Shaping a nanobody against a short chain dehydrogenase

Our starting design is a 116-residue nanobody that settles into no reliable position on its target, a short chain dehydrogenase from Pseudomonadota. Every structure and every judgement of binding here comes from computation, and nothing has been measured.

Target: MNHSFSSKVAIVTGGGSGIGKEVAARLVEAGAKVVISGRDEAKLHQAAADIDPSGAHVRYHAGDIAKPATATALVERATQDFGGVDILINNAGVFRGGFKPKCNGG

Starting nanobody: QVQLQESGGGLVQPGGSLRLSCAASGDVGSIIMVGWYRQSPGKQRELVATILKSGTTNHVYSVKGRFTISRENAKNAWYLQMNSLKPEDTGVYYCHAITEGLVESWGQGTQVTVSS

Computed backbone of the complex, before any changes:
Amino acid sequence: MNHSFSSKVAIVTGGGSGIGKEVAARLVEAGAKVVISGRDEAKLHQAAADIDPSGAHVRYHAGDIAKPATATALVERATQDFGGVDILINNAGVFRGGFKPKCNGG
Amino acid sequence: QVQLQESGGGLVQPGGSLRLSCAASGDVGSIIMVGWYRQSPGKQRELVATILKSGTTNHVYSVKGRFTISRENAKNAWYLQMNSLKPEDTGVYYCHAITEGLVESWGQGTQVTVSS
Repeated sequence: MNHSFSSKVAIVTGGGSGIGKEVAARLVEAGAKVVISGRDEAKLHQAAADIDPSGAHVRYHAGDIAKPATATALVERATQDFGGVDILINNAGVFRGGFKPKCNGG
Repeated sequence: QVQLQESGGGLVQPGGSLRLSCAASGDVGSIIMVGWYRQSPGKQRELVATILKSGTTNHVYSVKGRFTISRENAKNAWYLQMNSLKPEDTGVYYCHAITEGLVESWGQGTQVTVSS
């Protein structure tokens, strides 16, 4: 079993569908805990259930990431529920230059 | 954009103490979380402690009771008080900030060496 991200906590914006949802799923499979973000709460709810039916490794928060309150809520959820933020993947739509998170483990 | 500078690292014997400082400049009012991370040789960078803008703190189990993260608002500075240091605490310690736009900033790191 792959546990390379055990004890790591990630926030994935745009995690309700597409590439963001897939990244979140792969992080959970690797042992991470993940908070997903997006504007559509119903999509986030379904994505969280798809990624981790047990509900132990995924949380979500709906909101517009352009608003400071959304960023604050995401960081608070990750810290309070999972202990911190190790990985921040900003995937809320089209990225200029592609999706290249820095490896926080090294 | 936020810039971070760590200081306070050094060589200390087991059981000793150090206080790390992280000074922030730039758009410091946008900071919503500060964290300390450490990286030992040959290992991944790992979280040590976090403090939210609200003042709420969290420490990882291995440092709980020995390390304390804190903030001094008047100086735009954060601290990691490290007591009862052990050889396994040796590493480069990095200050990390997340701002309102979910943009992260990292300091350059300060070396902590705990050696008998």

Residues are numbered sequentially along each chain, without an antibody numbering scheme. Mutations are always in the binder, and each trial is compared with the reference, the best design so far.

What happens if we combine p.Ile32Leu in CDR1, p.Thr50Ser in CDR2 and p.Glu104Leu in CDR3? Result: The predicted effect is positive, and this becomes the reference. A defined pose appears, with Leu32 against the target's helical Ala71 and Val75, Ser50 hydrogen bonding to the backbone of target Gly83, and Leu104 on the strand residues Ile87 and Leu88. Leucine plausibly suits that greasy strand better than charged glutamate, though we cannot credit any one mutation.

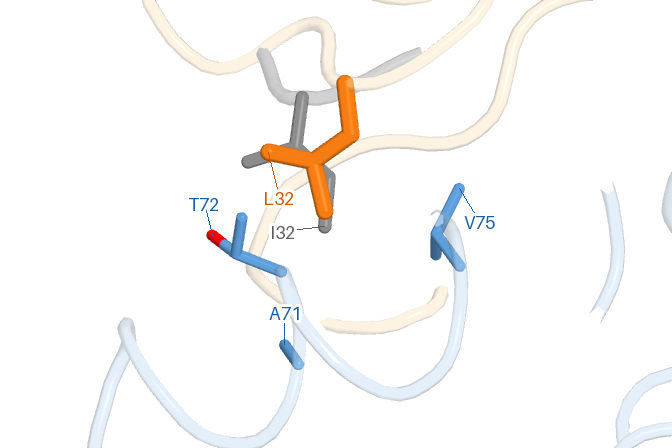
The p.Ile32Leu site beside target Ala71, Thr72 and Val75, with the old side chain gray, the new one orange and target residues blue. In every panel, a dashed line is a polar contact in that particular model; some don't hold up in repeat predictions, and the text doesn't count them.

How does p.Leu104Met fare in CDR3? Result: Predicted stability is essentially unchanged, so Leu104 stays. Methionine keeps the contacts with target Ile87 and Leu88 and also reaches Asp86. Either flexible hydrophobic side chain seems to serve.

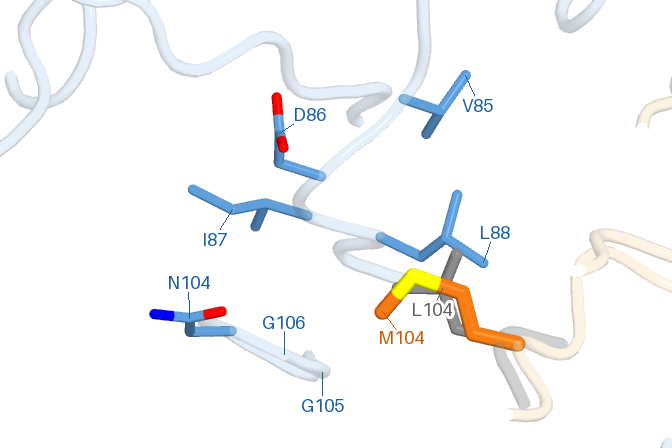
The p.Leu104Met site with target Val85, Asp86, Ile87 and Leu88.

What about p.Leu32Thr with p.Met33Tyr in CDR1? Result: The pair is predicted to destabilize the complex and is dropped. In the reference, Leu32 covers target Ala71 and Val75, while Met33 lies against Val75, Gly84 and Val85. The variant has no dependable pose, perhaps because threonine offers less nonpolar surface or because tyrosine is too bulky.

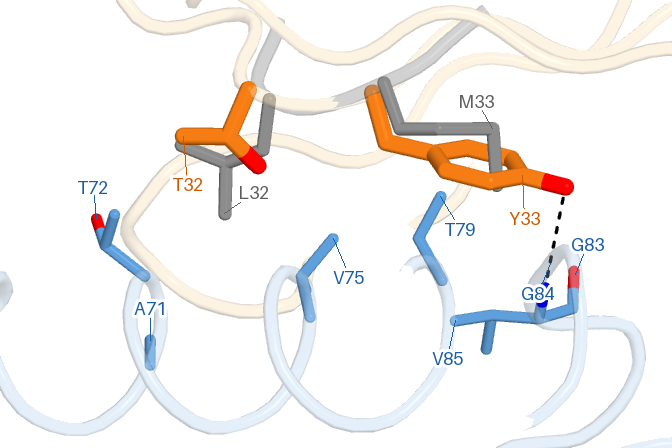
Mutations p.Leu32Thr and p.Met33Tyr near target Ala71, Val75, Gly84 and Val85.

What does p.Leu52Val do in CDR2? Result: The predicted effect is neutral, and the reference stands. Valine retains leucine's contacts with target Glu76 and Thr79 but misses Gln80. Elsewhere, binder Ser54 and Asn58 gain hydrogen bonds to target Glu76 and the Gly83 backbone, while Leu104 leaves target Ile87. Gains and losses may cancel.

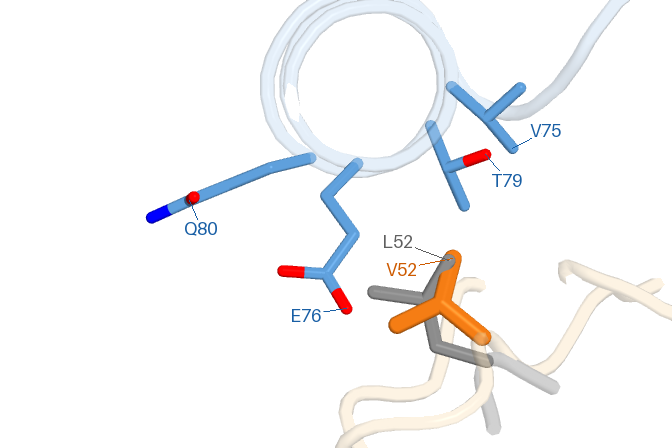
The p.Leu52Val site facing target Glu76, Thr79 and Gln80.

And p.Ser50Tyr, also in CDR2? Result: The predicted effect is strongly negative, so we keep serine. Its small hydroxyl group bonds to the backbone of target Gly83, whereas tyrosine leaves the pose undefined. A large ring probably cannot fit so near the target's main chain.

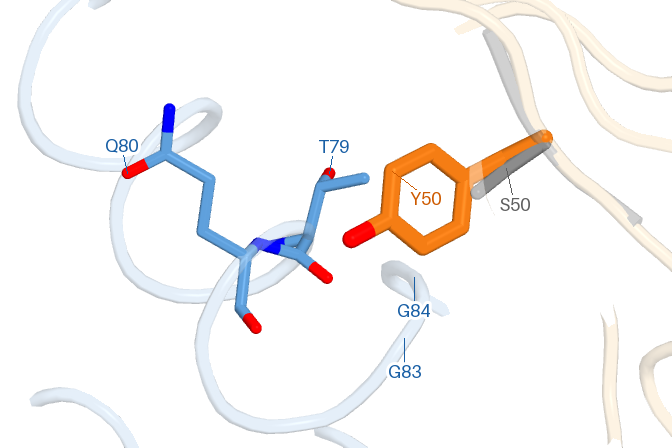
The p.Ser50Tyr variant laid onto the earlier pose, near target Thr79 and Gly83.

Suppose we pair p.Leu52Trp with p.Leu102Tyr in CDR3? Result: This is predicted to destabilize the complex severely, and we discard it. Leu52 rests along the target helix, and Leu102 nestles among target Ile11, Ile65, Ala71 and Leu88. With both aromatics in place, no reliable pose emerges. Either could be crowding its site.

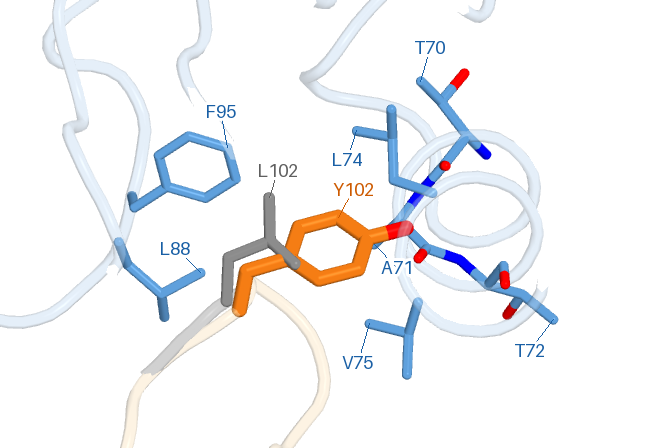
Mutation p.Leu102Tyr overlaid on the earlier pose, among target Ala71, Leu74 and Leu88.

What follows from p.Leu32Phe alone? Result: A large negative effect is predicted, and Leu32 remains. The fit against target Ala71 and Val75 gives way to an uncertain pose. Phenylalanine is hydrophobic too, so size or shape is the likely problem.

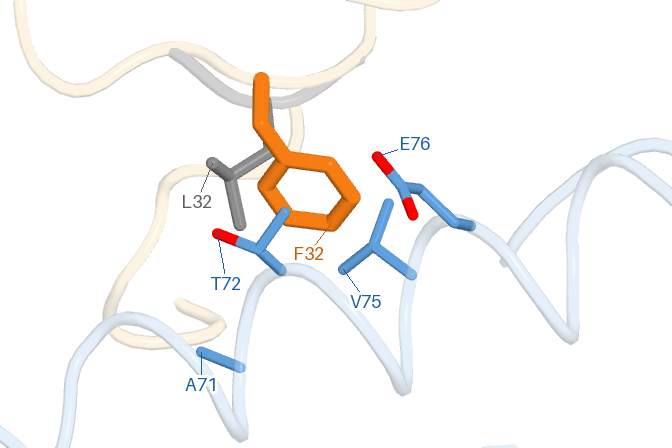
Mutation p.Leu32Phe superposed on the earlier pose, beside target Ala71 and Val75.

How about p.Ser50Gln together with p.Leu102Val? Result: The pair is predicted to destabilize the complex sharply and is set aside. The model can no longer place the binder. Glutamine may be too long for serine's spot by target Gly83, or valine too short for leucine's hydrophobic niche.

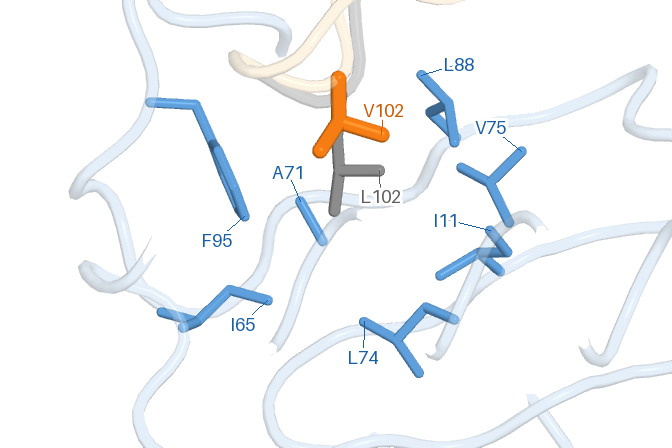
Mutation p.Leu102Val laid onto the earlier pose, with target Ile11, Ile65, Ala71 and Leu88.

What does p.Asn58Asp bring to CDR2? Result: Its predicted effect is strongly negative, so Asn58 stays. Asparagine only grazes target Gly83, yet aspartate costs the design its pose. That slight contact does not explain the outcome, although a negative charge near backbone carbonyls could be unfavorable.

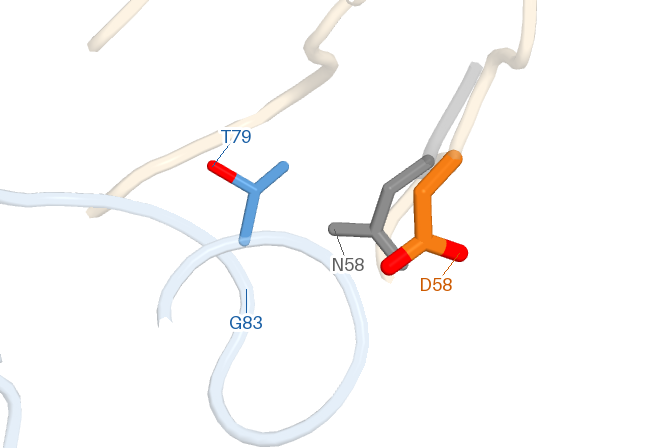
The p.Asn58Asp site near target Thr79 and Gly83.

What if we remove a side chain with p.Leu52Gly? Result: Little change is predicted, and the reference holds. Glycine merely brushes target Glu76, giving up Thr79 and Gln80, and binder Leu47 loses touch with target Gly83. Leucine's packing at position 52 apparently contributes little.

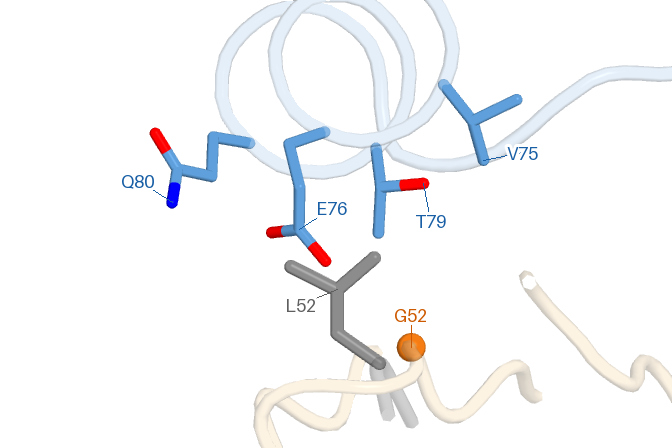
The p.Leu52Gly site opposite target Glu76, Thr79 and Gln80.

And if we add one in CDR3, with p.Gly101Tyr? Result: The mutation is predicted to stabilize the complex and joins the reference. Glycine has no consistent target contact, and tyrosine only skims target Arg96. So little contact hardly accounts for the gain; replacing glycine might restrain the loop.

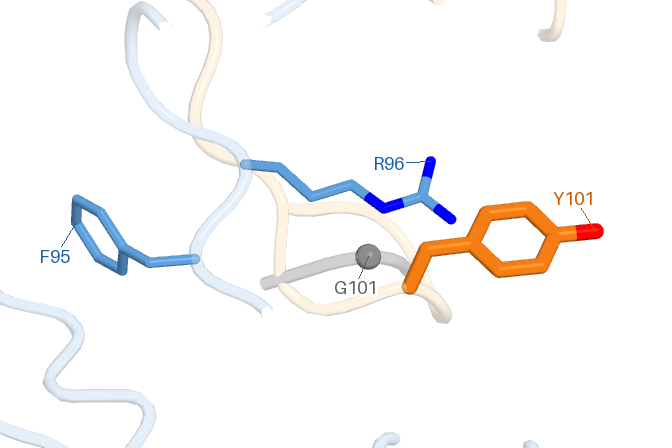
The p.Gly101Tyr site with target Phe95 and Arg96.

Where do p.Leu52Tyr, p.Tyr101Val and p.Leu102Thr take us? Result: The predicted effect is heavily negative, and none is kept. The pose becomes unreliable. Trading Leu102, which contacts target Ile65, Ala71 and Leu88, for a smaller polar residue is one suspect, but we also lose Tyr101 and add bulk at 52.

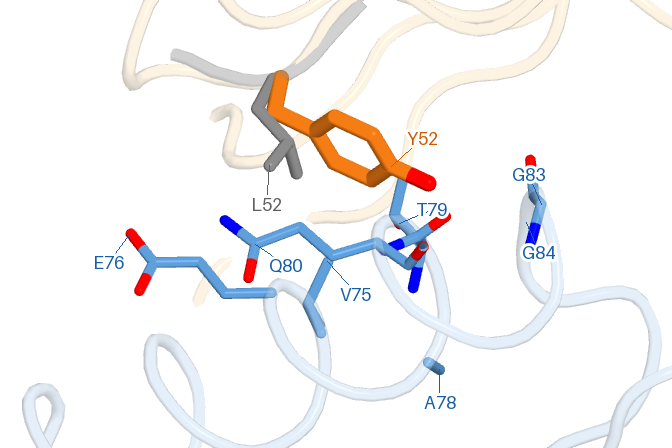
Mutation p.Leu52Tyr overlaid on the earlier pose, by target Glu76, Thr79 and Gln80.

What comes of p.Met33Gln with p.Leu52Phe? Result: Together they are predicted to stabilize the complex greatly, giving a new reference. Gln33 keeps methionine's contact with target Val75 and adds a hydrogen bond to Thr79, which its amide makes possible. Phe52 lies on Val75 and Glu76, where leucine met Glu76, Thr79 and Gln80.

The whole pose shifts too. Binder Gln44 gains a hydrogen bond to target Ser7, the Leu102 backbone bonds to target Asn90, and Leu104 reaches target Val85. Binder Tyr37 loses its bond and packing with target Asp86, and the Arg45 backbone releases target Lys8. The benefit may come from either mutation or from this reseating.

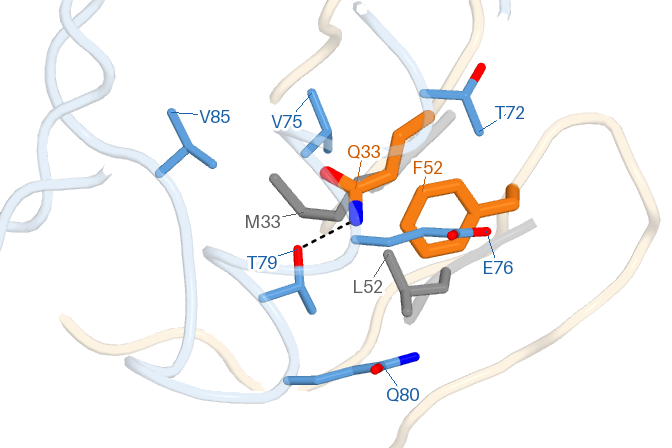
Mutations p.Met33Gln and p.Leu52Phe with target Val75, Glu76 and Thr79.

How do p.Leu32Val, p.Phe52Trp and p.Leu102Tyr fare together? Result: Marked destabilization is predicted, so the reference stands. No trustworthy pose remains. Valine may underfill Leu32's place on target Ala71, Thr72 and Val75, while the larger rings may crowd the helix and Leu102's niche.

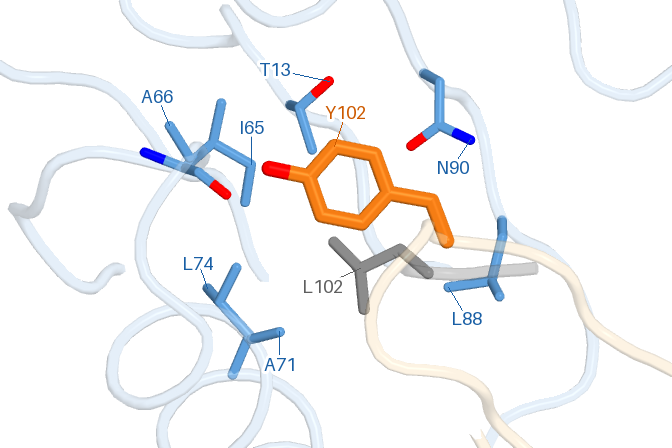
Mutation p.Leu102Tyr superposed on the earlier pose, among target Ile65, Ala71, Leu88 and Asn90.

What does p.Val103Ser do in CDR3? Result: The predicted effect is negligible, and we retain valine. Both residues make only glancing contact with target Leu88, which may be why polarity matters little here.

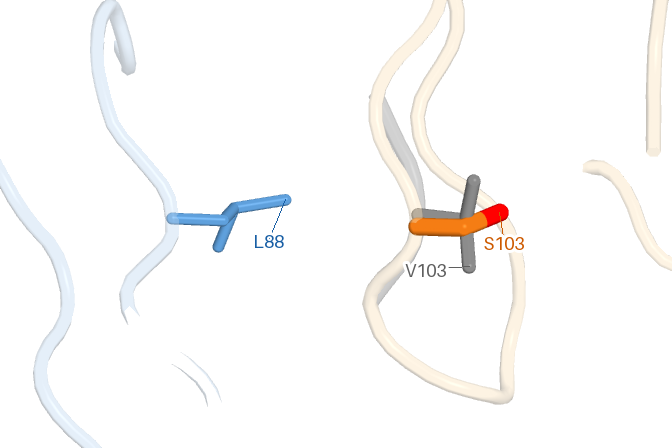
The p.Val103Ser site beside target Leu88.

What about p.Gln33Leu, p.Phe52Tyr and, in CDR3, p.His96Val? Result: The predicted effect is very negative, and we leave all three behind. The binder has no settled position. Leucine and valine cannot replace the side-chain hydrogen bonds from Gln33 to target Thr79 and from His96 to the target's Val85 backbone. That is a plausible cause, though tyrosine's extra hydroxyl may contribute.

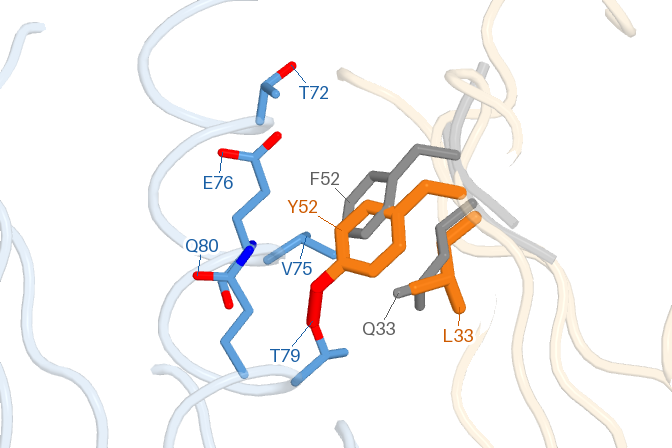
Mutations p.Gln33Leu and p.Phe52Tyr near target Val75, Glu76 and Thr79.

Suppose we make p.Leu32Ile, p.Gln33Leu and p.Val34Ile, all in CDR1? Result: They are predicted to destabilize the complex substantially and are dropped. A pose survives, with Ile32 on target Ala71 and Val75 but off Thr72. Leu33 touches Val75 without bonding to Thr79, and position 34 has no steady contact either way. Binder His96 also loses its bond to the target's Val85 backbone, suggesting that packing alone cannot make up for these polar links.

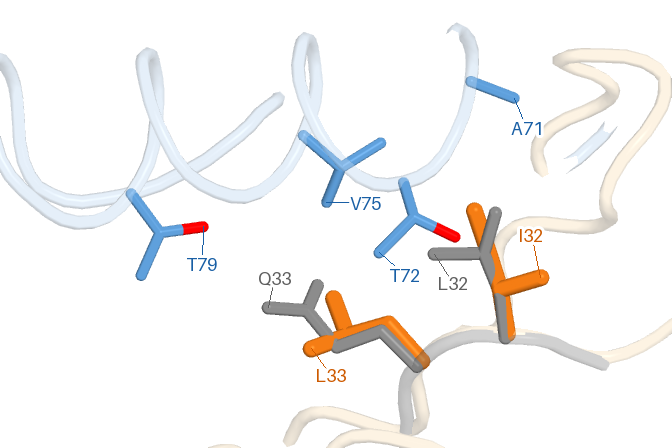
Mutations p.Leu32Ile and p.Gln33Leu with target Ala71, Thr72, Val75 and Thr79.

And p.Leu32Ser with p.Phe52Leu and p.Tyr101Phe? Result: The predicted effect is strongly negative, leaving the reference in place. The pose is again uncertain. Serine and leucine offer less nonpolar surface around target Val75, which may be responsible. Tyr101 only brushes target Asn90, and the role of its hydroxyl remains untested on its own.

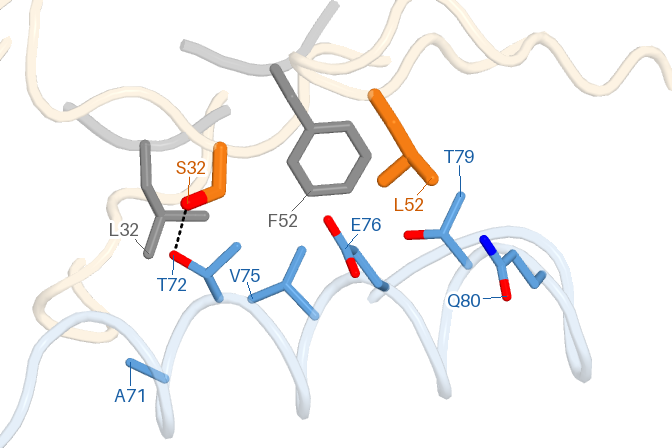
Mutations p.Leu32Ser and p.Phe52Leu near target Ala71, Val75 and Glu76.

The best design overall carries p.Ile32Leu, p.Met33Gln, p.Thr50Ser, p.Leu52Phe, p.Gly101Tyr and p.Glu104Leu. It has a confidently modelled interface and is predicted to bind far better than the start.

Final nanobody: QVQLQESGGGLVQPGGSLRLSCAASGDVGSILQVGWYRQSPGKQRELVASIFKSGTTNHVYSVKGRFTISRENAKNAWYLQMNSLKPEDTGVYYCHAITEYLVLSWGQGTQVTVSS

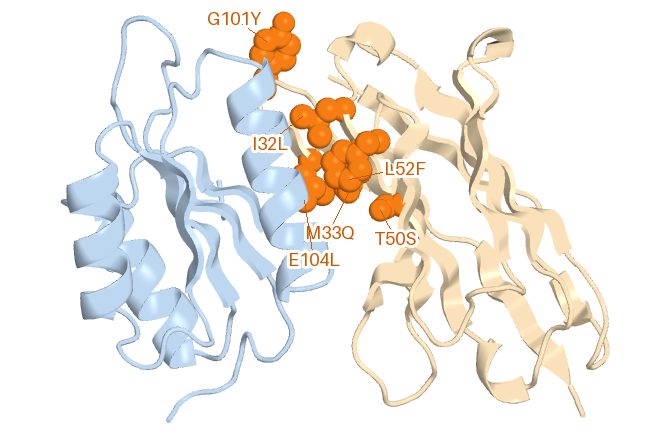
The whole final complex, with the target pale blue, the binder pale orange and side chains that differ from the start as orange spheres.

So what does this target want? The predictions favor hydrophobic cover for its helix around Ala71 and Val75 and the neighboring strand at Leu88. In the binder, that means leucine at 32 and 102, leucine or methionine at 104, and support from Ile98 and Phe52, although 52 tolerates smaller residues in the earlier pose. They also favor polar partners around that patch: binder Gln33 for target Thr79, Tyr37 and His96 for the Val85 backbone, and Gln44 for Ser6 and Ser7. A small serine at 50 and tyrosine at 101 are favored too, while 103 accepts valine or serine.

The clearest things to avoid, each predicted from a single mutation, are phenylalanine at 32, tyrosine at 50 and aspartate at 58. With less certainty, because they come only in combinations, the predictions also disfavor replacing Leu102, shrinking Leu32, putting tyrosine or tryptophan at 52, and exchanging Gln33 or His96 for nonpolar residues.